The target is a JAB domain-containing protein from the TACK group of archaea, and the sequence shown may be a single domain of it. Its binding site combines a helix bearing acidic and nonpolar side chains with neighboring strands and loops.

Target sequence: MIIIDPCVFEAMQEFAKNSHPHEVIVLLRGEKDGDDILVTDFLLPPFGLGGQGFASFPSHMLPIDFTIMGTAHSHPSGVLRPSTGDLHNFYGRIMMIIGPPYDEPNVAAYRKNGKRVSVKLANPQQ

The starting design is a helical minibinder of 91 residues: REANEYMSKSFKALIKAVIKIIERFKFSDEEIKEARKLRKKAKKASKELDKFIKDSKKGDADDEEEKEIDKEMMKLARKLLKFMKRALKKQ

This is the structural model for those sequences.
């Protein structure tokens, strides 16, 4: 299960909303908690890193940052299934996809094998 | 090239997202001042990237200039994201 900080999720939605209809891609920062993955932040991918555009990073460019859990990107169409290209460019442990409307929890997440993973918003007031 | 243009659009979208969050929530005078300072620096960095992209299309690209622009934009993006996260947490 993926547990994401609600503030991080909302910030990702605001970012994607202001880029619409252009796709955004971010790196997800967090940690493993058993079979769960906690997402506590997101980062912009490094400018010029990898040379293949926004969807791909050479893994050797991030060898020292074990806090990167995977990626998130937006599908302006609202289709939350990964494309063949999304799976080909899979990086990290998880791939999260968000889509419009960006004021609702329209999100799906996947592991490298294409299996869907449940996403929950953490309860920040505890 | 396409990566550079994508990064420019994404960075501009991030600046707009920060502005929308400021408009949406109540902030102290200190927080508004911090946001304005970050926005100004981010707009300047965005203009430098756009100039670099234009120069690169003419064949005038400099690898050291690209690395410096990337370093500065990553630094500002982290500050913008930290501000957004902190502001949203006060909700």
């Amino acid at each position: 299960m993926i547990i994401i900080d609600p503030c991080v999720f909302e910030a990702m939605q605001e970012f994607a909303k202001n880029s619409h209809p252009h796709e955004v891609i971010v790196l997800l920062r967090g940690e493993k908690d058993g079979d769960d993955i906690l997402v506590t932040d997101f980062l912009l991918p490094p400018f010029g890193l990898g040379g293949q555009g926004f969807a791909s990073f050479p893994s050797h460019m991030l060898p020292i940052d074990f806090t990167i859990m995977g990626t998130a990107h937006s599908h302006p169409s609202g289709v939350l299934r990964p494309s063949t290209g999304d799976l080909h460019n899979f990086y990290g442990r998880i791939m999260m996809i968000i889509g419009p409307p960006y004021d609702e929890p329209n999100v799906a997440a996947y592991r490298k094998n294409g299996k869907r993973v449940s996403v929950k918003l953490a309860n920040p007031q505890q | 090239r396409e990566a550079n243009e994508y990064m420019s659009k994404s960075f501009k979208a991030l600046i707009k997202a920060v502005i929308k969050i400021i408009e949406r929530f109540k902030f102290s005078d200190e927080e508004i001042k911090e946001a304005r300072k970050l926005r100004k620096k981010a707009k300047k960095a965005s203009k430098e990237l756009d100039k670099f992209i234009k120069d690169s299309k003419k064949g005038d690209a400099d690898d050291e200039e690209e690395k410096e622009i990337d370093k500065e934009m990553m630094k500002l993006a982290r500050k913008l994201l930290k501000f957004m996260k902190r502001a949203l947490k006060k909700q």

The structures here are computed rather than measured, so every effect on binding is a prediction. At the start, binder helix 1 lies along target residues Glu10, Glu14, Phe15 and Asn18 and reaches the stretch from His22 to Ile25. Binder helix 3 meets the target around Cys7 and from Thr40 to Phe47. Mutations are always in the binder, and each variant is compared with its parent, the best design so far.

Leu14 in helix 1 rests against target Phe15, and Lys89 in helix 3 against target Cys7. What do Leu14→Met and Lys89→His do together?

Result: Predicted affinity is lower, and the variant cannot be placed reliably on the target. Flexible methionine may fit the aromatic ring less snugly than leucine, or histidine may be a poor substitute for lysine's long chain.

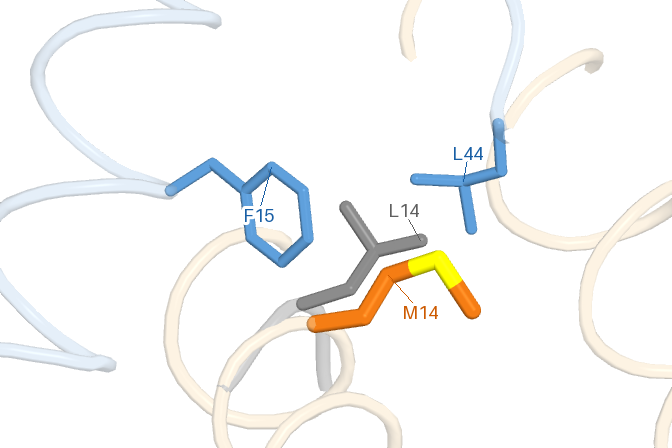
Leu14→Met beside target Phe15 and Leu44, with the old side chain in gray, the new one in orange and target residues in blue. The close-ups each come from a single predicted structure, whose polar contacts are dashed; some don't hold up in repeat predictions, and the text doesn't count them.

Lys20 in helix 1 only grazes target Glu14 and Asn18, while Leu49 in helix 2 contacts target Phe47. How does a variant with Lys20→His and Leu49→Glu fare?

Result: It has lower predicted affinity and no well-defined binding position. Glutamate puts a charge where a nonpolar side chain met an aromatic ring, a plausible cost. Losing lysine's positive charge near target Glu14 could add to it.

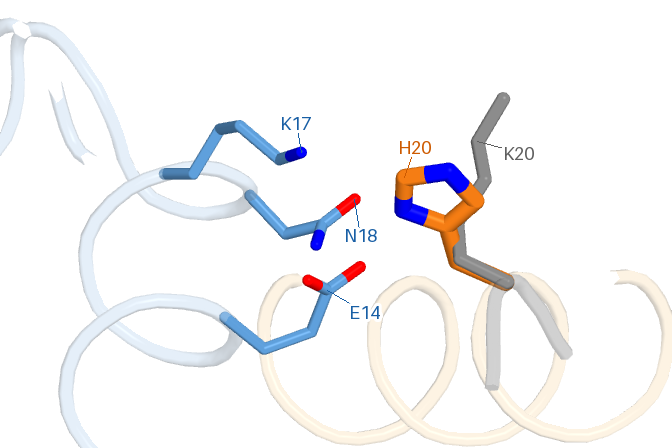
Lys20→His near target Glu14, Lys17 and Asn18.

Early in helix 1, Ala3 has no stable target contact and Asn4 just brushes target Phe47. Ala77 in helix 3 sits against target Leu44. What follows from Ala3→Lys, Asn4→Gln and Ala77→Gly?

Result: Predicted affinity is essentially unchanged, and the parent is kept. Lys3 hydrogen-bonds to the backbone of target Gly48 and touches target Gln52, while Gln4 settles against target Phe47. Binder Tyr6 and Phe11 also gain contacts, but Gly77 hardly reaches target Leu44. That loss, along with glycine's tendency to loosen helices, may offset the gains.

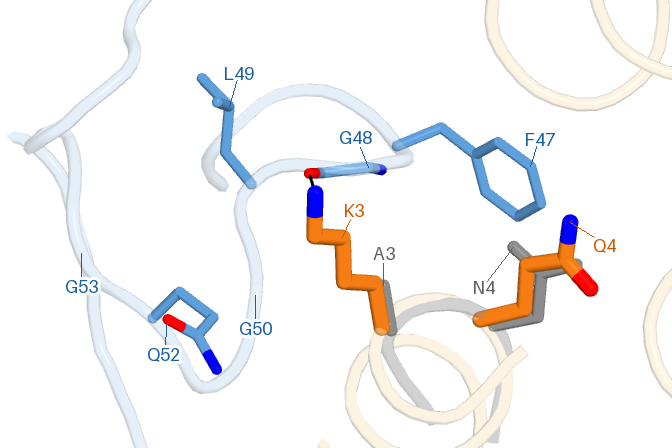
Ala3→Lys and Asn4→Gln with target Phe47, Gly48 and Gln52.

Arg24 in helix 1 forms a salt bridge with target Glu10, and Lys89 touches target Cys7. What is the effect of Arg24→Glu with Lys89→Val?

Result: The pair lowers predicted affinity and leaves the new contacts uncertain. Charge reversal is a likely contributor, since it would turn attraction to target Glu10 into repulsion, though the valine may share the blame.

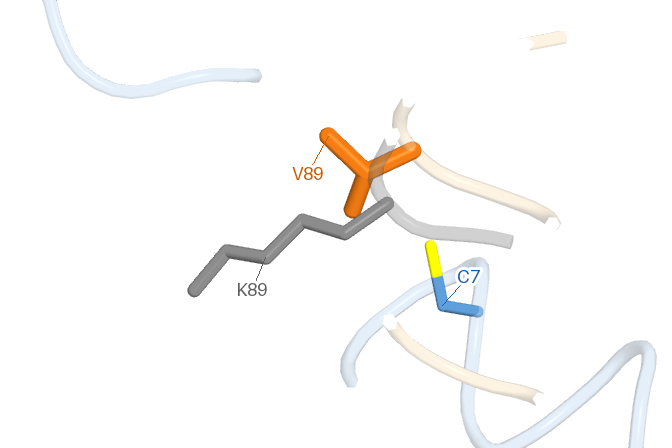
Lys89→Val next to target Cys7.

Ala13 in helix 1 nestles among target Phe15, Asn18 and Ser19. Binder Asn4 and Glu66 make only glancing contact with target Phe47 and Gly48, respectively. How do Asn4→Phe, Ala13→Thr and Glu66→Phe change things?

Result: Predicted affinity is lower, with no dependable model of the complex. Branched threonine may crowd the space that alanine occupies, and the new phenylalanines may be left exposed to solvent.

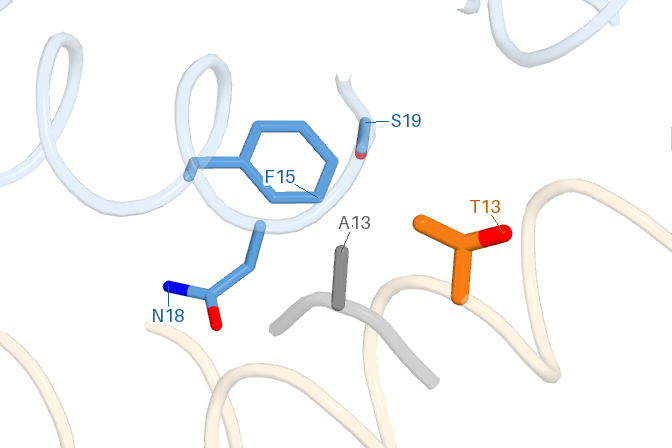
Ala13→Thr among target Phe15, Asn18 and Ser19.

Ser10 in helix 1 lies against target Phe15, and Leu88 in helix 3 against target Cys7, Glu10 and Ala11. What happens with Ser10→Ala and Leu88→Lys?

Result: This variant is lower in predicted affinity, and its placement is unresolved. Removing serine's hydroxyl or giving up leucine's nonpolar packing could be responsible, but this pairing cannot separate the two.

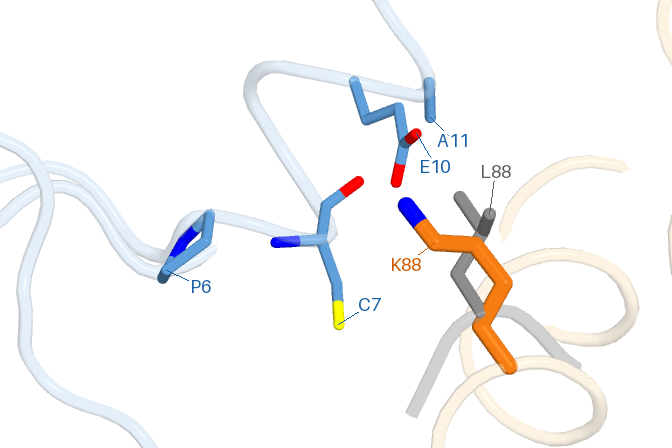
Leu88→Lys near target Cys7, Glu10 and Ala11, with the variant laid onto the parent's pose.

Ala3 makes no lasting contact, whereas Lys89 leans on target Cys7. Where does combining Ala3→Lys with Lys89→Phe lead?

Result: It leads to lower predicted affinity, without a trustworthy bound structure. Lys3 appears in the earlier neutral variant, so suspicion falls on Phe89. Every replacement of Lys89 so far accompanies a decline, although none is made alone.

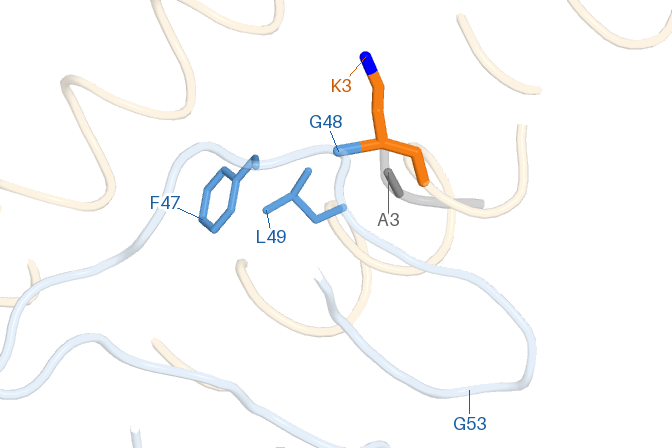
Ala3→Lys beside target Phe47, Gly48, Leu49 and Gly53.

Tyr6 in helix 1 lies along target His22 to Ile25 and hydrogen-bonds to the Ile25 backbone. Ala13 faces target Phe15, Asn18 and Ser19. What comes of Tyr6→Thr and Ala13→Asn?

Result: Predicted affinity is lower, and no clear binding arrangement emerges. Threonine has a hydroxyl but probably lacks the reach and surface to stand in for tyrosine. Asparagine may also be too large for position 13.

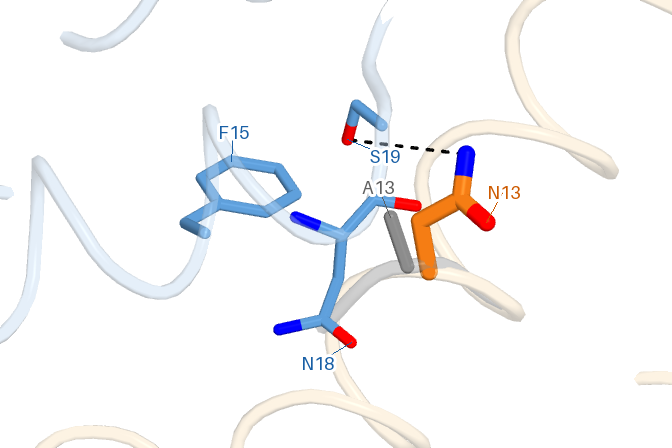
Ala13→Asn with target Phe15, Asn18 and Ser19.

Phe11 in helix 1 has no consistent contact with the target, and neither do Lys26 and Ser28 in the following loop. How does the design respond to Phe11→Tyr, Lys26→Ala and Ser28→Thr?

Result: Predicted affinity is much higher, and this variant becomes the parent. Tyr11 lies against target Leu44 and Phe47 and hydrogen-bonds to the backbone of target Pro45. The binder shifts: Tyr6 gains a hydrogen bond to the target's Glu23 backbone, Ala77 leaves target Leu44, and Leu88 leaves target Glu10 and Ala11. The added hydroxyl at position 11 is the likeliest cause, since Ala26 and Thr28 form no regular contacts, but an indirect effect of the loop remains possible.

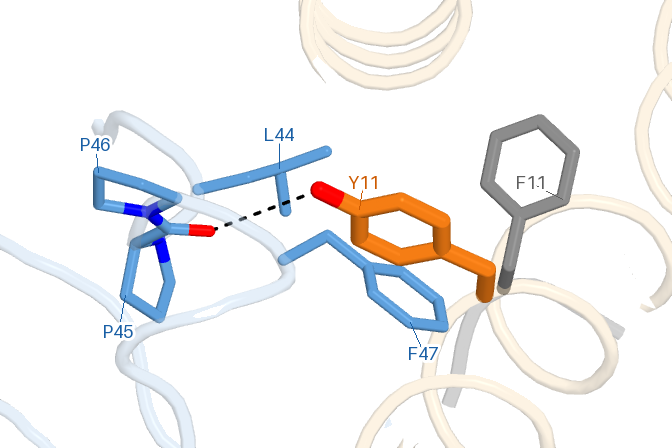
Phe11→Tyr alongside target Leu44, Pro45, Pro46 and Phe47.

In this parent, Lys9 in helix 1 touches target His22, and Leu88 touches target Cys7. What do Lys9→Tyr and Leu88→Lys bring?

Result: They give much higher predicted affinity, and both are carried forward in a new parent. Tyr9 keeps the contact with target His22 and hydrogen-bonds to the backbone of target Glu23, while Tyr6 moves its hydrogen bond from there to the backbone of target Ile25. Lys88 stays against target Cys7 and adds a salt bridge with target Glu10, so its hydrocarbon stem and charged tip both find partners. Either mutation could supply the gain. The earlier decline with Leu88→Lys may reflect the accompanying Ser10→Ala or the different pose of that parent.

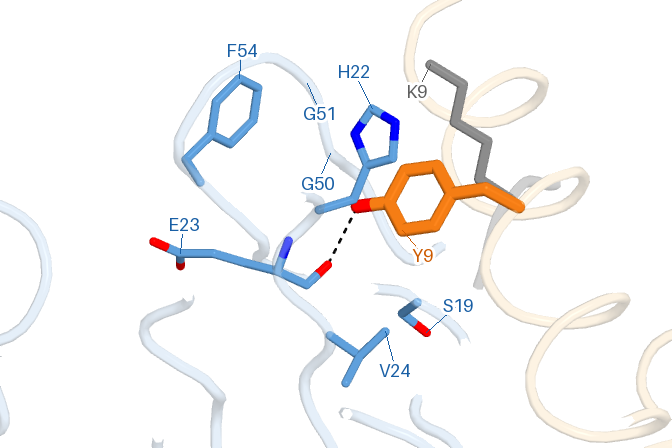
Lys9→Tyr near target His22, Glu23 and Val24.

Ser10 still meets target Phe15, while Asn4 and helix 2 residue Ile53 hold no steady contact. What is the outcome of Asn4→Tyr, Ser10→Ala and Ile53→Thr?

Result: Predicted affinity is lower. Ala10 still touches target Phe15, and Tyr4 and Thr53 gain no partners, so the contacts do not explain the decline. Both variants carrying Ser10→Ala fall behind their parents, which hints that the serine matters.

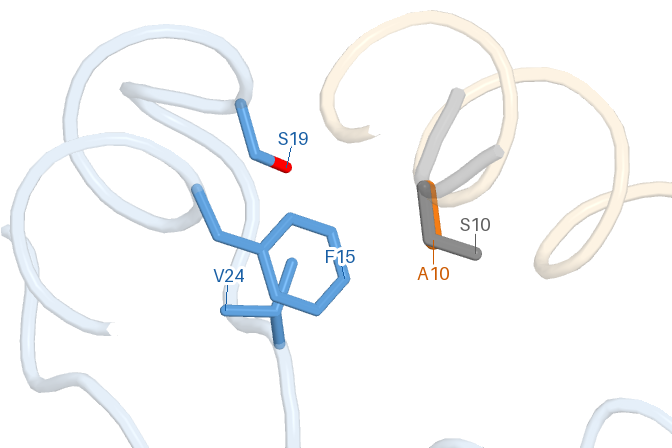
Ser10→Ala with target Phe15, Ser19 and Val24.

Tyr6 now contacts target Val24 and Gly50 and bonds to the target's Ile25 backbone. Ala13 remains among target Phe15, Asn18 and Ser19, and the binder's own Glu23 has no regular target partner. How do Tyr6→Ile, Ala13→Asn and Glu23→Gly play out?

Result: Predicted affinity is much lower, and the binder has no convincing placement. Isoleucine cannot hydrogen-bond through its side chain, asparagine may crowd a close fit, and glycine may weaken helix 1.

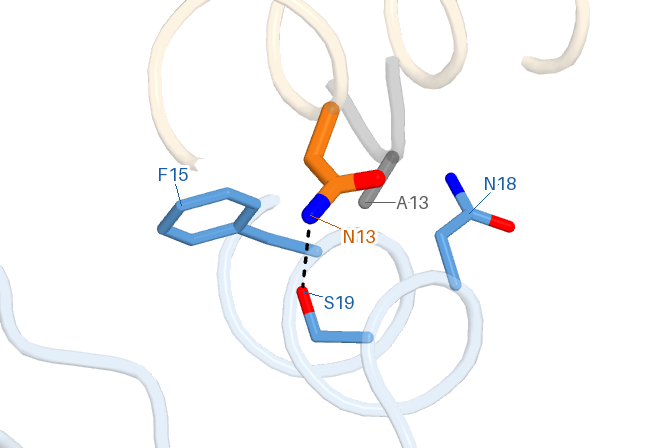
Ala13→Asn facing target Phe15, Asn18 and Ser19.

Met84 in helix 3 fits against target Cys7, Glu10 and Ala11, and Ala3 lacks a stable contact. What happens on making Ala3→Pro and Met84→Tyr?

Result: The variant has much lower predicted affinity. Tyr84 hydrogen-bonds to target Glu10 but no longer contacts target Ala11, and Pro3 finds no partner. Target Glu10 loses its salt bridge with binder Arg24 and its contact with binder Phe25, and Tyr9 loses its bond to the target backbone. The rigid ring may disrupt more than its new bond repays, though proline could also disturb the start of helix 1.

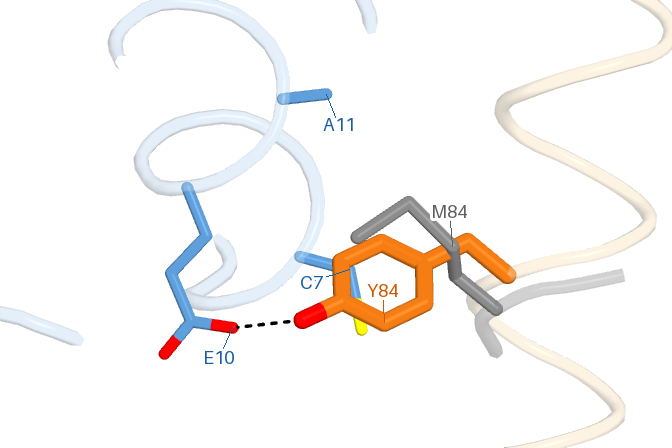
Met84→Tyr against target Cys7, Glu10 and Ala11.

Met74 in helix 3 rests on target Leu44, while Asn4 and Asp70 have no persistent contacts in this parent. What about Asn4→Tyr, Asp70→Gln and Met74→Val?

Result: Predicted affinity comes out lower. Gln70 reaches target Pro46, but Val74 scarcely meets target Leu44, and Tyr4 stays unengaged. Tyr6 and Tyr9 both lose their hydrogen bonds to the target backbone. Valine may be too short to keep the binder seated as before, although Tyr4 also appears in an earlier decline.

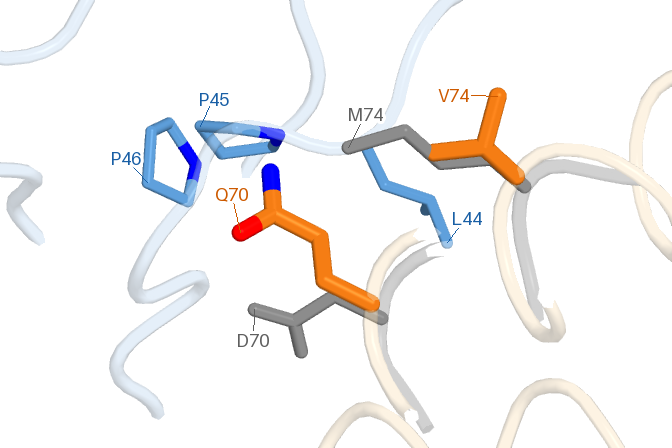
Asp70→Gln and Met74→Val beside target Leu44, Pro45 and Pro46.

Tyr6 engages target Val24, Gly50 and the Ile25 backbone, while its neighbor Met7 now has no firm contact. How does a variant with Tyr6→Ile and Met7→Ser compare?

Result: Its predicted affinity is much lower. Ile6 only skims target Glu23 and Ile25, and the binder shifts. Ser7 meets target Phe47 and Ser10 bonds to the target's Ile25 backbone, but Tyr9 loses its hydrogen bond and Met74 leaves target Leu44. The new contacts apparently cannot replace the arrangement around Tyr6.

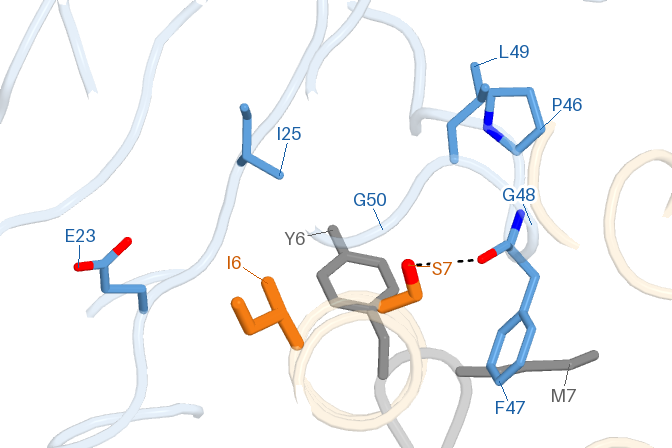
Tyr6→Ile and Met7→Ser with target Glu23, Ile25, Phe47 and Gly50.

Ser10 adjoins target Phe15, and Met84 adjoins target Cys7, Glu10 and Ala11. What does pairing Ser10→Ala with Met84→Tyr do?

Result: Predicted affinity is much lower, and the modelled complex is too uncertain to read. Both variants containing Tyr84 fall steeply, suggesting that the ring is too bulky here, though Ala10 may contribute.

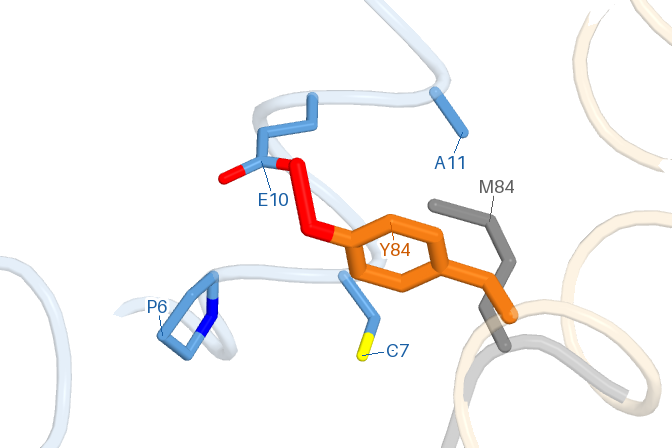
Met84→Tyr near target Pro6, Cys7, Glu10 and Ala11.

The best design overall carries Lys9→Tyr, Phe11→Tyr, Lys26→Ala, Ser28→Thr and Leu88→Lys, and its predicted affinity is much higher than that of the starting design.

Final sequence: REANEYMSYSYKALIKAVIKIIERFAFTDEEIKEARKLRKKAKKASKELDKFIKDSKKGDADDEEEKEIDKEMMKLARKLLKFMKRAKKKQ

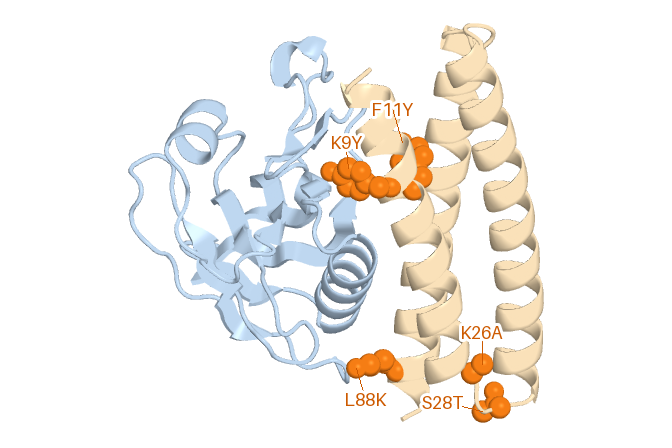
The final complex, with the target in pale blue, the binder in pale orange and side chains that differ from the start as orange spheres.

Against this target, the predictions favor tyrosines that combine ring packing with hydrogen bonds to the target backbone: Tyr6 to target Ile25, and Tyr9 to target Glu23. Tyr11 arrives with a large predicted gain, although its contacts do not persist in the final interface. Further along helix 1, the favored pattern is small side chains at 10 and 13 and leucine at 14, all around target Phe15.

The target's acidic residues appear best matched by positive charges: Arg24 pairs with target Glu10 and Glu14, Lys88 with target Glu10, and Arg78 with target Asp41, despite the target's nearby Arg29. In helix 3, Met74, Leu81 and Met84 supply nonpolar contact with target Leu44, Phe42 and Ala11, respectively.

The predictions disfavor replacing Tyr6 or Ser10, enlarging Ala13, shortening Met74 and putting tyrosine at 84. In the starting design, they also disfavor glutamate at 24 or 49 and replacements of Lys89. Because every variant combines mutations, each of these preferences is an inference.